# Recognition of an HxlR family regulator by a designed nanobody

A surface that mixes charged groups, exposed backbone and nonpolar side chains poses an awkward problem: a partner must cover the greasy patches while repaying each polar group for the water it displaces. Here a nanobody faced such a surface, spread over helices, strands and loops of an HxlR family transcriptional regulator from Amycolatopsis.

Target sequence: MPTPHTRAYGQFCGVARALELIGERWSLLIIRDLVLGAKRYDELQAGLPKIPPSILSARLNDLEATGVIRRRVRAELDAGLVYELTQYGSELDHIVLDLGLWGARSLNKPAADDVVTLDAAILSLYTTFRPESAEGVQITFEIRYDDRMTVHALVEDGAVKVGEGRFPGADLVVRTGHNAALLDLMSGQLTAAAAIRSGKLSIEGEVADLELFAQLFHVPAAPEPASGIAVH

Starting nanobody: QVQLQESGGGLVQPGGSLRLSCAASGDTFRIYVMGWYRQSPGKQRELVATITSHGTTDHVYSVKGRFTISRENAKNAWYLQMNSLKPEDTGVYYCHAKLSVLESSWGQGTQVTVSS

The predicted pose of the binder on its target:
């Protein structure tokens, strides 16, 4: 049983306390992957392919000990174990999503072994969605990430509902490869026409609907990194 | 905004049944997960079950085989069918709607009392 009464940074500060609870490497990514619902251990592992299993176990134990997550037996899994955010932990949903949007502003091209997980894709659509741009709009999008996964977004008059899987009859189907084109489109750094011409995105539907997608899901442009500093 | 109103609570003997209803109004299109939670006196509010917009359910193990969450699309209504009720099921039952990752709404609650 951990006894987490000490302040590791030696500072009486809420930010320092938050780092003590959730600041270990991988911890916020585990929390991110629990925002949309409970997960089995193997699902968490699959969403974080580079995490060593012993580290995943340690992070889960620590997050549970501090009351950020709990483990629970789920009836549908016939005594199967899942992890989920507690009510206390779920107060981090807002914080994690804002942190993600802030970080997305300076993302570069993905490394060859980078991944886009299902949860990250769903969350990115919710965090980039601009209700004010969706007033009076009714449109459905399907976004395919190579042949690995698909998400869909239903936009209805200032609101969005995002889900896993294909949506038969979607107004626009977007196929993206392992590149930053979708992000560049959402940030205004790439036009829909240019994304299609370059082959970085392909669509089934109208180019105008891809332009509308970029208006509905927006990432503010990031400042340039300082010269000589590596961006991770 | 979404407004939620629970109904169907009451006093019932052990082994009995109740059906709780949660009626939703307002921006109900946005609801992607609906849940039932319960709170016994002096305890924290706890999850009972959830249902997604696609019908995928998640029930806590303690209600396995006894409680069933469901949705009636035409009425913007969600239900919790509660069978084989036990005294430990006593509490205030709340419905909870997730409208987006950052936005949710709670109902006012309905009392369920299981006693002989």
């Amino acid at each position: 049983m951990p006894t987490p009464h000490t302040r590791a940074y030696g500072q009486f500060c809420g930010v320092a306390r938050a780092l003590e609870l959730i600041g270990e490497r991988w911890s916020l990514l585990i929390i991110r992957d629990l925002v949309l619902g409970a997960k089995r251990y193997d699902e968490l592992q699959a969403g974080l392919p580079k995490i060593p299993p012993s580290i995943l176990s340690a992070r889960l134990n620590d997050l549970e000990a501090t009351g950020v997550i709990r483990r629970r037996v789920r009836a549908e899994l016939d005594a199967g174990l899942v992890y989920e955010l507690t009510q206390y932990g779920s107060e981090l949903d807002h914080i994690v999503l804002d942190l993600g949007l802030w970080g997305a502003r300076s993302l570069n091209k993905p490394a060859a072994d980078d991944v886009v997980t299902l949860d990250a894709a769903i969350l990115s659509l919710y965090t980039t969605f601009r209700p004010e741009s969706a007033e009076g709009v009714q449109i459905t999008f399907e976004i395919r990430y190579d042949d690995r996964m698909t998400v869909h977004a239903l936009v209805e008059d200032g609101a969005v509902k995002v889900g896993e899987g294909r949506f038969p009859g979607a107004d626009l189907v977007v196929r993206t490869g392992h590149n930053a084109a979708l992000l560049d489109l959402m940030s205004g750094q790439l036009t829909a026409a240019a994304a299609i011409r370059s082959g970085k995105l392909s669509i089934e539907g109208e180019v105008a609907d891809l332009e509308l997608f970029a208006q509905l899901f927006h990432v503010p442009a990031a400042p340039e990194p300082a010269s000589g500093i590596a961006v991770h | 905004q979404v407004q939620l109103q629970e109904s169907g609570g009451g006093l019932v003997q052990p082994g009995g049944s109740l059906r709780l209803s949660c009626a939703a109004s307002g921006d109900t299109f946005r609801i992607y997960v609906m849940g039932w939670y319960r709170q016994s006196p002096g305890k924290q509010r706890e999850l009972v079950a959830t249902i997604t917009s696609h019908g995928t359910t998640d029930h806590v193990y303690s209600v396995k085989g006894r409680f069933t969450i469901s949705r009636e699309n035409a009425k913007n209504a969600w239900y919790l069918q509660m069978n084989s009720l036990k005294p430990e099921d006593t509490g205030v039952y709340y419905c909870h709607a997730k409208l987006s990752v950052l936005e949710s709404s709670w109902g006012q609650g309905t009392q369920v009392t299981v006693s002989s």

All structures and effects on binding were computed, and none was measured. Each mutant was compared with the template, the best design at that point. Residues are numbered sequentially along each chain, without an antibody scheme, and belong to the nanobody unless identified as the target's.

## K98V

When K98V was introduced into the starting template, predicted binding was greatly weakened. K98, in CDR3, had only grazed target V35, yet the mutant could not be placed reliably on the target. So slight a contact did not explain the loss.

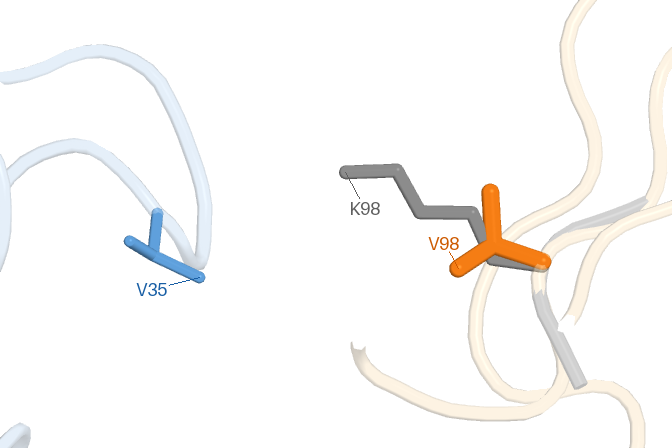
K98V near target V35, overlaid on the template's pose, with the old side chain gray, the new one orange and target residues blue. Dashes in these pictures mark polar contacts in a single prediction; the text goes by what most predictions agree on, which may be fewer bonds.

## H59N

Carrying H59N, the nanobody was predicted to bind far more weakly than the template. H59, in CDR2, had made a main-chain hydrogen bond with target A75 and lain against target E76, hydrogen-bonding to it too. No dependable complex emerged. Asparagine can also donate hydrogen bonds, so the ring's reach or shape may have mattered.

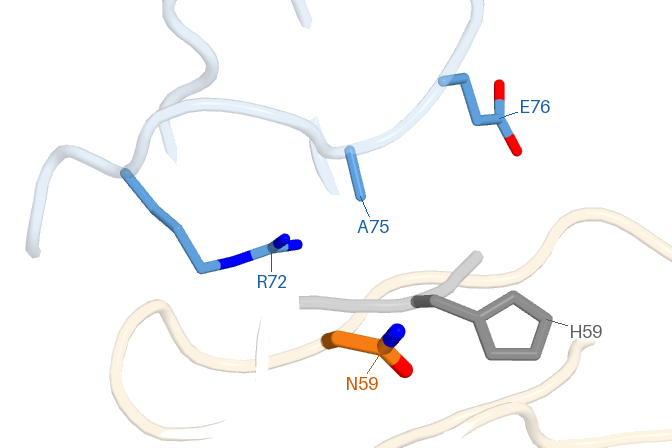
H59N with target R72, A75 and E76.

## D58Y

The predicted affinity of D58Y fell far below the template's. D58, in CDR2, had formed salt bridges with target R72 and R74, despite the like charge of target E76 nearby. The mutant's position was uncertain, but a bulky neutral ring presumably left the arginines without their counter-charge.

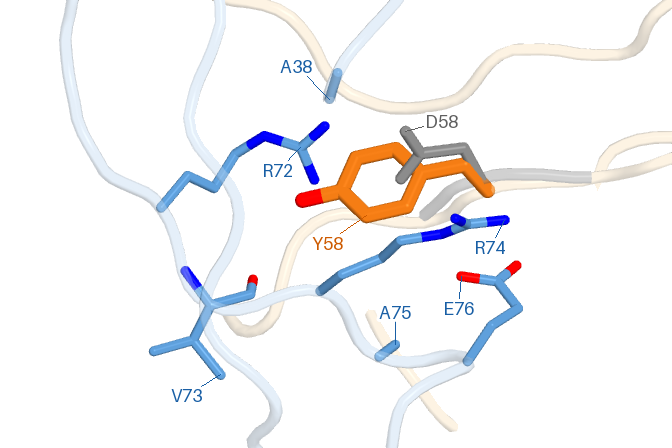
D58Y overlaid on the template's pose, with target A38 and R72 through E76.

## F29M

With F29M in the template, modelled binding weakened sharply. F29, in CDR1, had rested against target strand residues L154, E156, A159, V160 and K161, with a backbone hydrogen bond to the last. Methionine gave no trustworthy arrangement, suggesting that a flexible nonpolar chain could not replace a flat ring.

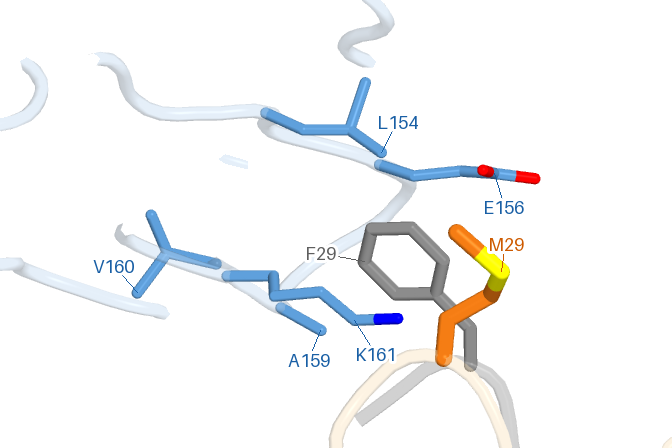
F29M with target L154, E156, A159, V160 and K161.

## T57V

The T57V mutant was expected to be a much weaker binder than the template. T57, in CDR2, had hydrogen-bonded to target E76 and made a backbone hydrogen bond with target R74. The mutant's binding mode was unresolved. Because valine nearly matches threonine in shape, the missing hydroxyl was the likely cause.

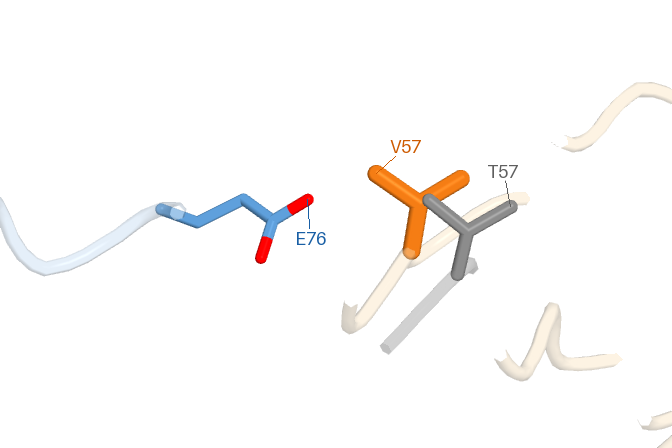
T57V beside target E76.

## F29L

For F29L, computed affinity declined steeply from the template's. The phenyl ring had spanned the target patch around L154 and A159, and no convincing placement was found with leucine. A branched aliphatic group probably covered that surface poorly.

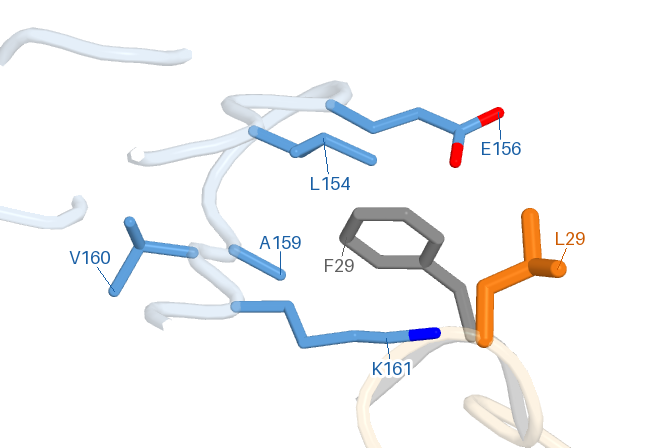
F29L overlaid on the template's pose, with target L154, E156 and A159 through K161.

## F29E

When F29E entered the template, predicted binding was severely weakened. The change put a carboxylate where the ring had met target L154, E156 and K161, and the complex became ill defined. Desolvation and repulsion from target E156 may have outweighed any attraction to the lysine.

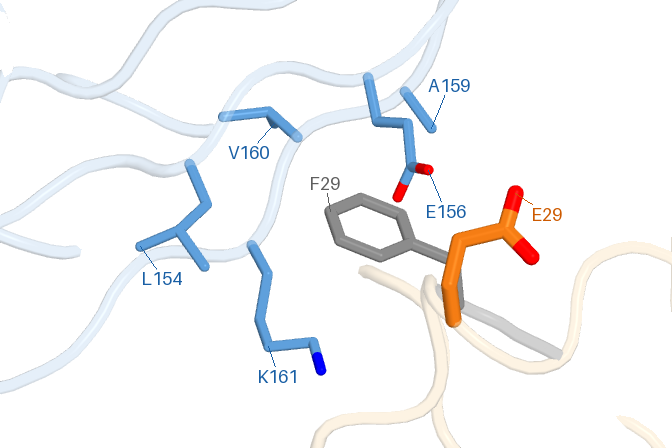
F29E overlaid on the template's pose, with target L154, E156 and A159 through K161.

## S53D

Carrying S53D, the nanobody was predicted to bind more strongly than the template. S53, in CDR2, had scarcely reached target K161, whereas aspartate formed a salt bridge with it. Turning a marginal contact into a charge pair plausibly explained the gain. This mutant became the template.

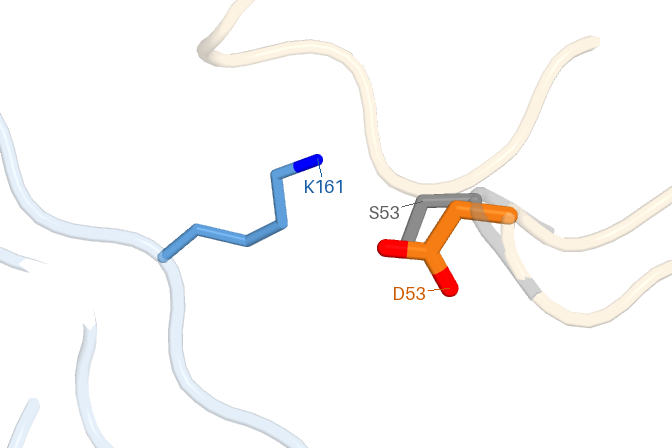
S53D beside target K161.

## Y32V

Computed affinity for Y32V improved on the new template. Y32, in CDR1, had brushed target L36, Y126 and K161, while the smaller valine settled against that lysine.

CDR3 contacts shifted as well. K98 gained a salt bridge with target D93, and S100 a hydrogen bond to the backbone of target V160. Meanwhile V101 lost its packing with target L97 and L123, and L102 with target H94. The benefit could have come from the local fit or from this wider adjustment. Y32V was kept, making S53D+Y32V the template.

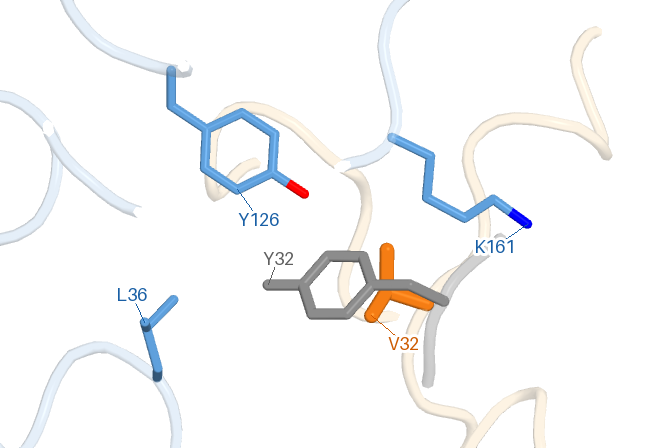
Y32V with target L36, Y126 and K161.

## F29L on S53D+Y32V

When F29L was introduced into this template, modelled binding again dropped sharply. F29 had retained its seat on the target strands, and leucine once more gave no reliable complex. The apparent need for the ring had survived the changes at 32 and 53.

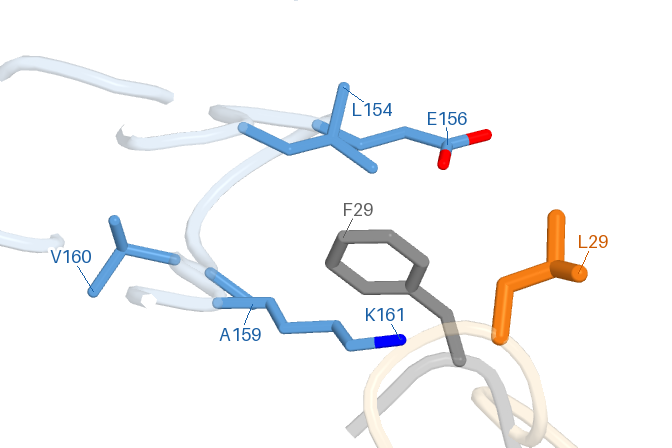
F29L with target L154, E156, A159, V160 and K161.

## D58N

Bearing D58N, the nanobody was expected to bind far more weakly than the template. Asparagine kept roughly the shape of aspartate but lacked the charge that had paired with target R72 and R74. Although the mutant's geometry remained uncertain, this pointed to lost charge more directly than tyrosine had.

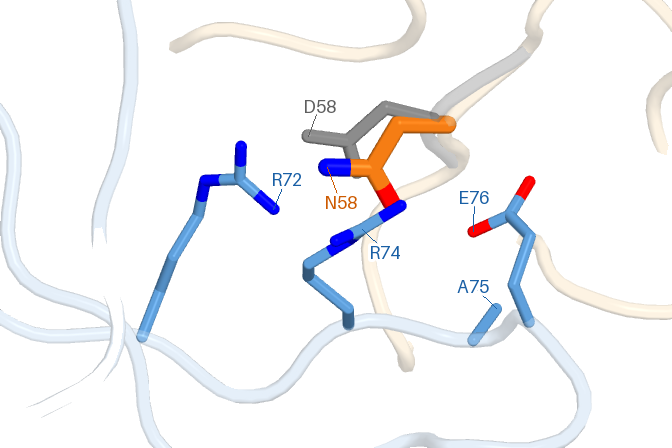
D58N overlaid on the template's pose, with target R72, R74, A75 and E76.

## H59W

H59W brought a large decline from the template in predicted affinity. Histidine had hydrogen-bonded with target A75 and E76, and the tryptophan mutant could not be positioned with confidence. With both a smaller and a larger donor disfavored, this target loop seemed to require histidine's particular geometry.

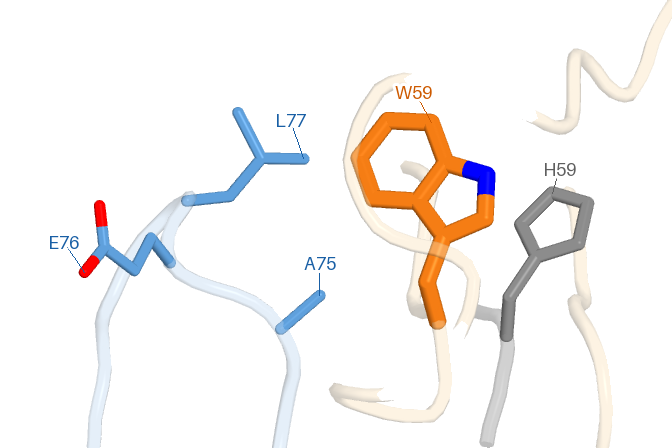
H59W with target A75, E76 and L77.

## K98R

When K98R was introduced, predicted binding was essentially unchanged from the template. Arginine preserved the salt bridge with target D93 and added a hydrogen bond to the backbone of target V35, without evident benefit. Set beside K98V, this suggested a preference for a long, positive side chain. The template kept lysine.

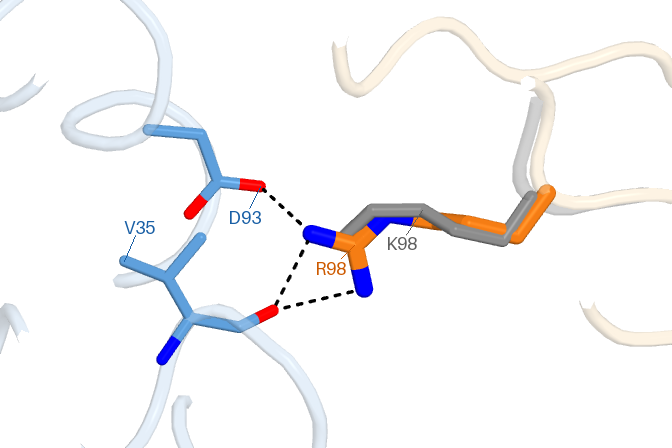
K98R with target V35 and D93.

## F29K

Carrying F29K, the nanobody was modelled as a far weaker binder than the template. Lysine exchanged the ring's broad contact, and the backbone hydrogen bond to target K161, for a salt bridge with target E156.

In CDR3, V101 gained contact with target V35, L97 and L123 but lost a backbone hydrogen bond to target H94. S100 lost its bond to target V160, and L102 its contact with target V35. The new ion pair apparently could not repay what had been given up.

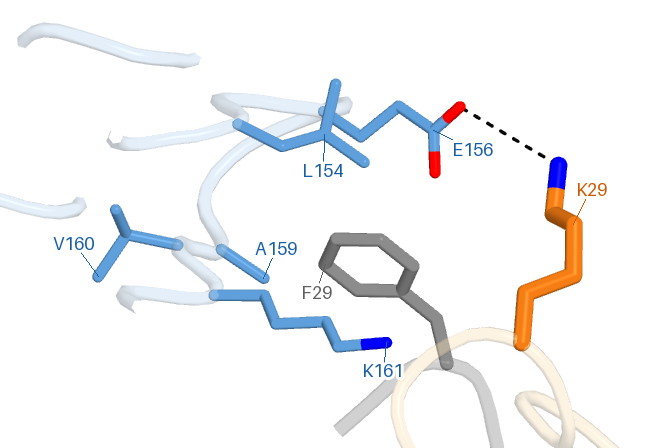
F29K with target L154, E156, A159, V160 and K161.

## D58P

The computed affinity of D58P lay far below the template's. Proline removed the carboxylate that had engaged target R72 and R74, and no credible complex was obtained. Its ring might also have disturbed the backbone hydrogen bond with target E76, but loss of charge was common to every replacement here.

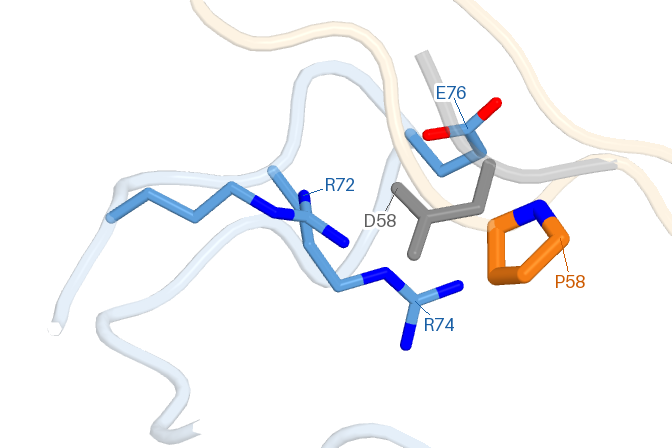
D58P overlaid on the template's pose, with target R72, R74 and E76.

## S100G

When S100G was introduced into the template, predicted binding improved. S100, in CDR3, had leaned against target Y126 and hydrogen-bonded to the backbone of target V160, whereas glycine only skimmed the tyrosine.

V101 regained its packing with target L97 and L123, and H59 with target E76. Lost were the K98 salt bridge with target D93, the V101 backbone hydrogen bond to target H94 and the L102 contact with target V35. Glycine's small size and backbone freedom may have let the loop seat V101 better. The change was kept.

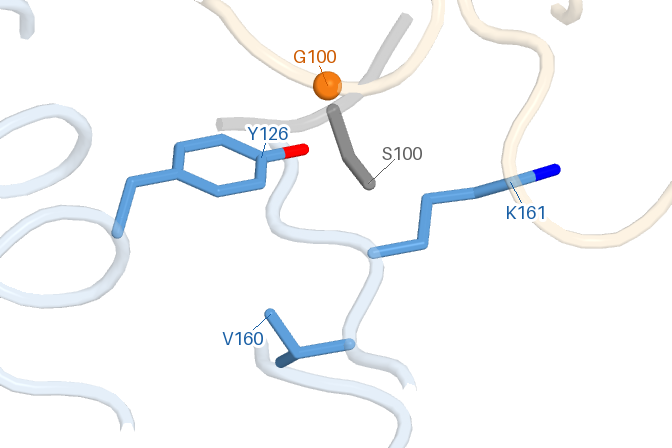
S100G with target Y126, V160 and K161.

## Y32V+S53D+S100G and the demands of the site

The best design carried Y32V+S53D+S100G. Its interface was modelled with confidence, and its predicted binding was far better than that of the starting nanobody.

Final sequence: QVQLQESGGGLVQPGGSLRLSCAASGDTFRIVVMGWYRQSPGKQRELVATITDHGTTDHVYSVKGRFTISRENAKNAWYLQMNSLKPEDTGVYYCHAKLGVLESSWGQGTQVTVSS

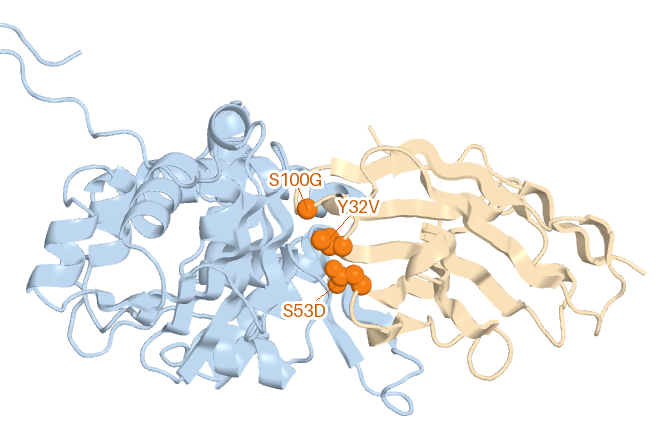
The final complex, with the target pale blue, the nanobody pale orange and side chains that differ from the start as orange spheres.

The predictions favored phenylalanine at 29 against the target strands, with a compact valine at 32 and an aspartate at 53 meeting target K161. Along target R72 to E76, they favored a hydroxyl at 57, a negative charge at 58 and histidine at 59. In CDR3 they favored a long cation at 98, although its salt bridge appeared dispensable, and glycine at 100. V101 and L102 covered the target helices, and framework Y61 and K64 met the target stretch from V73 to A79, but these positions were never varied.

The changes to avoid, by the same predictions, were aliphatic or charged replacements for F29, neutral residues at 58, valine at 57 or 98, and smaller or larger substitutes for H59. Even conservative changes at the established CDR1 and CDR2 contacts were costly, while the gains came from residues at their margins.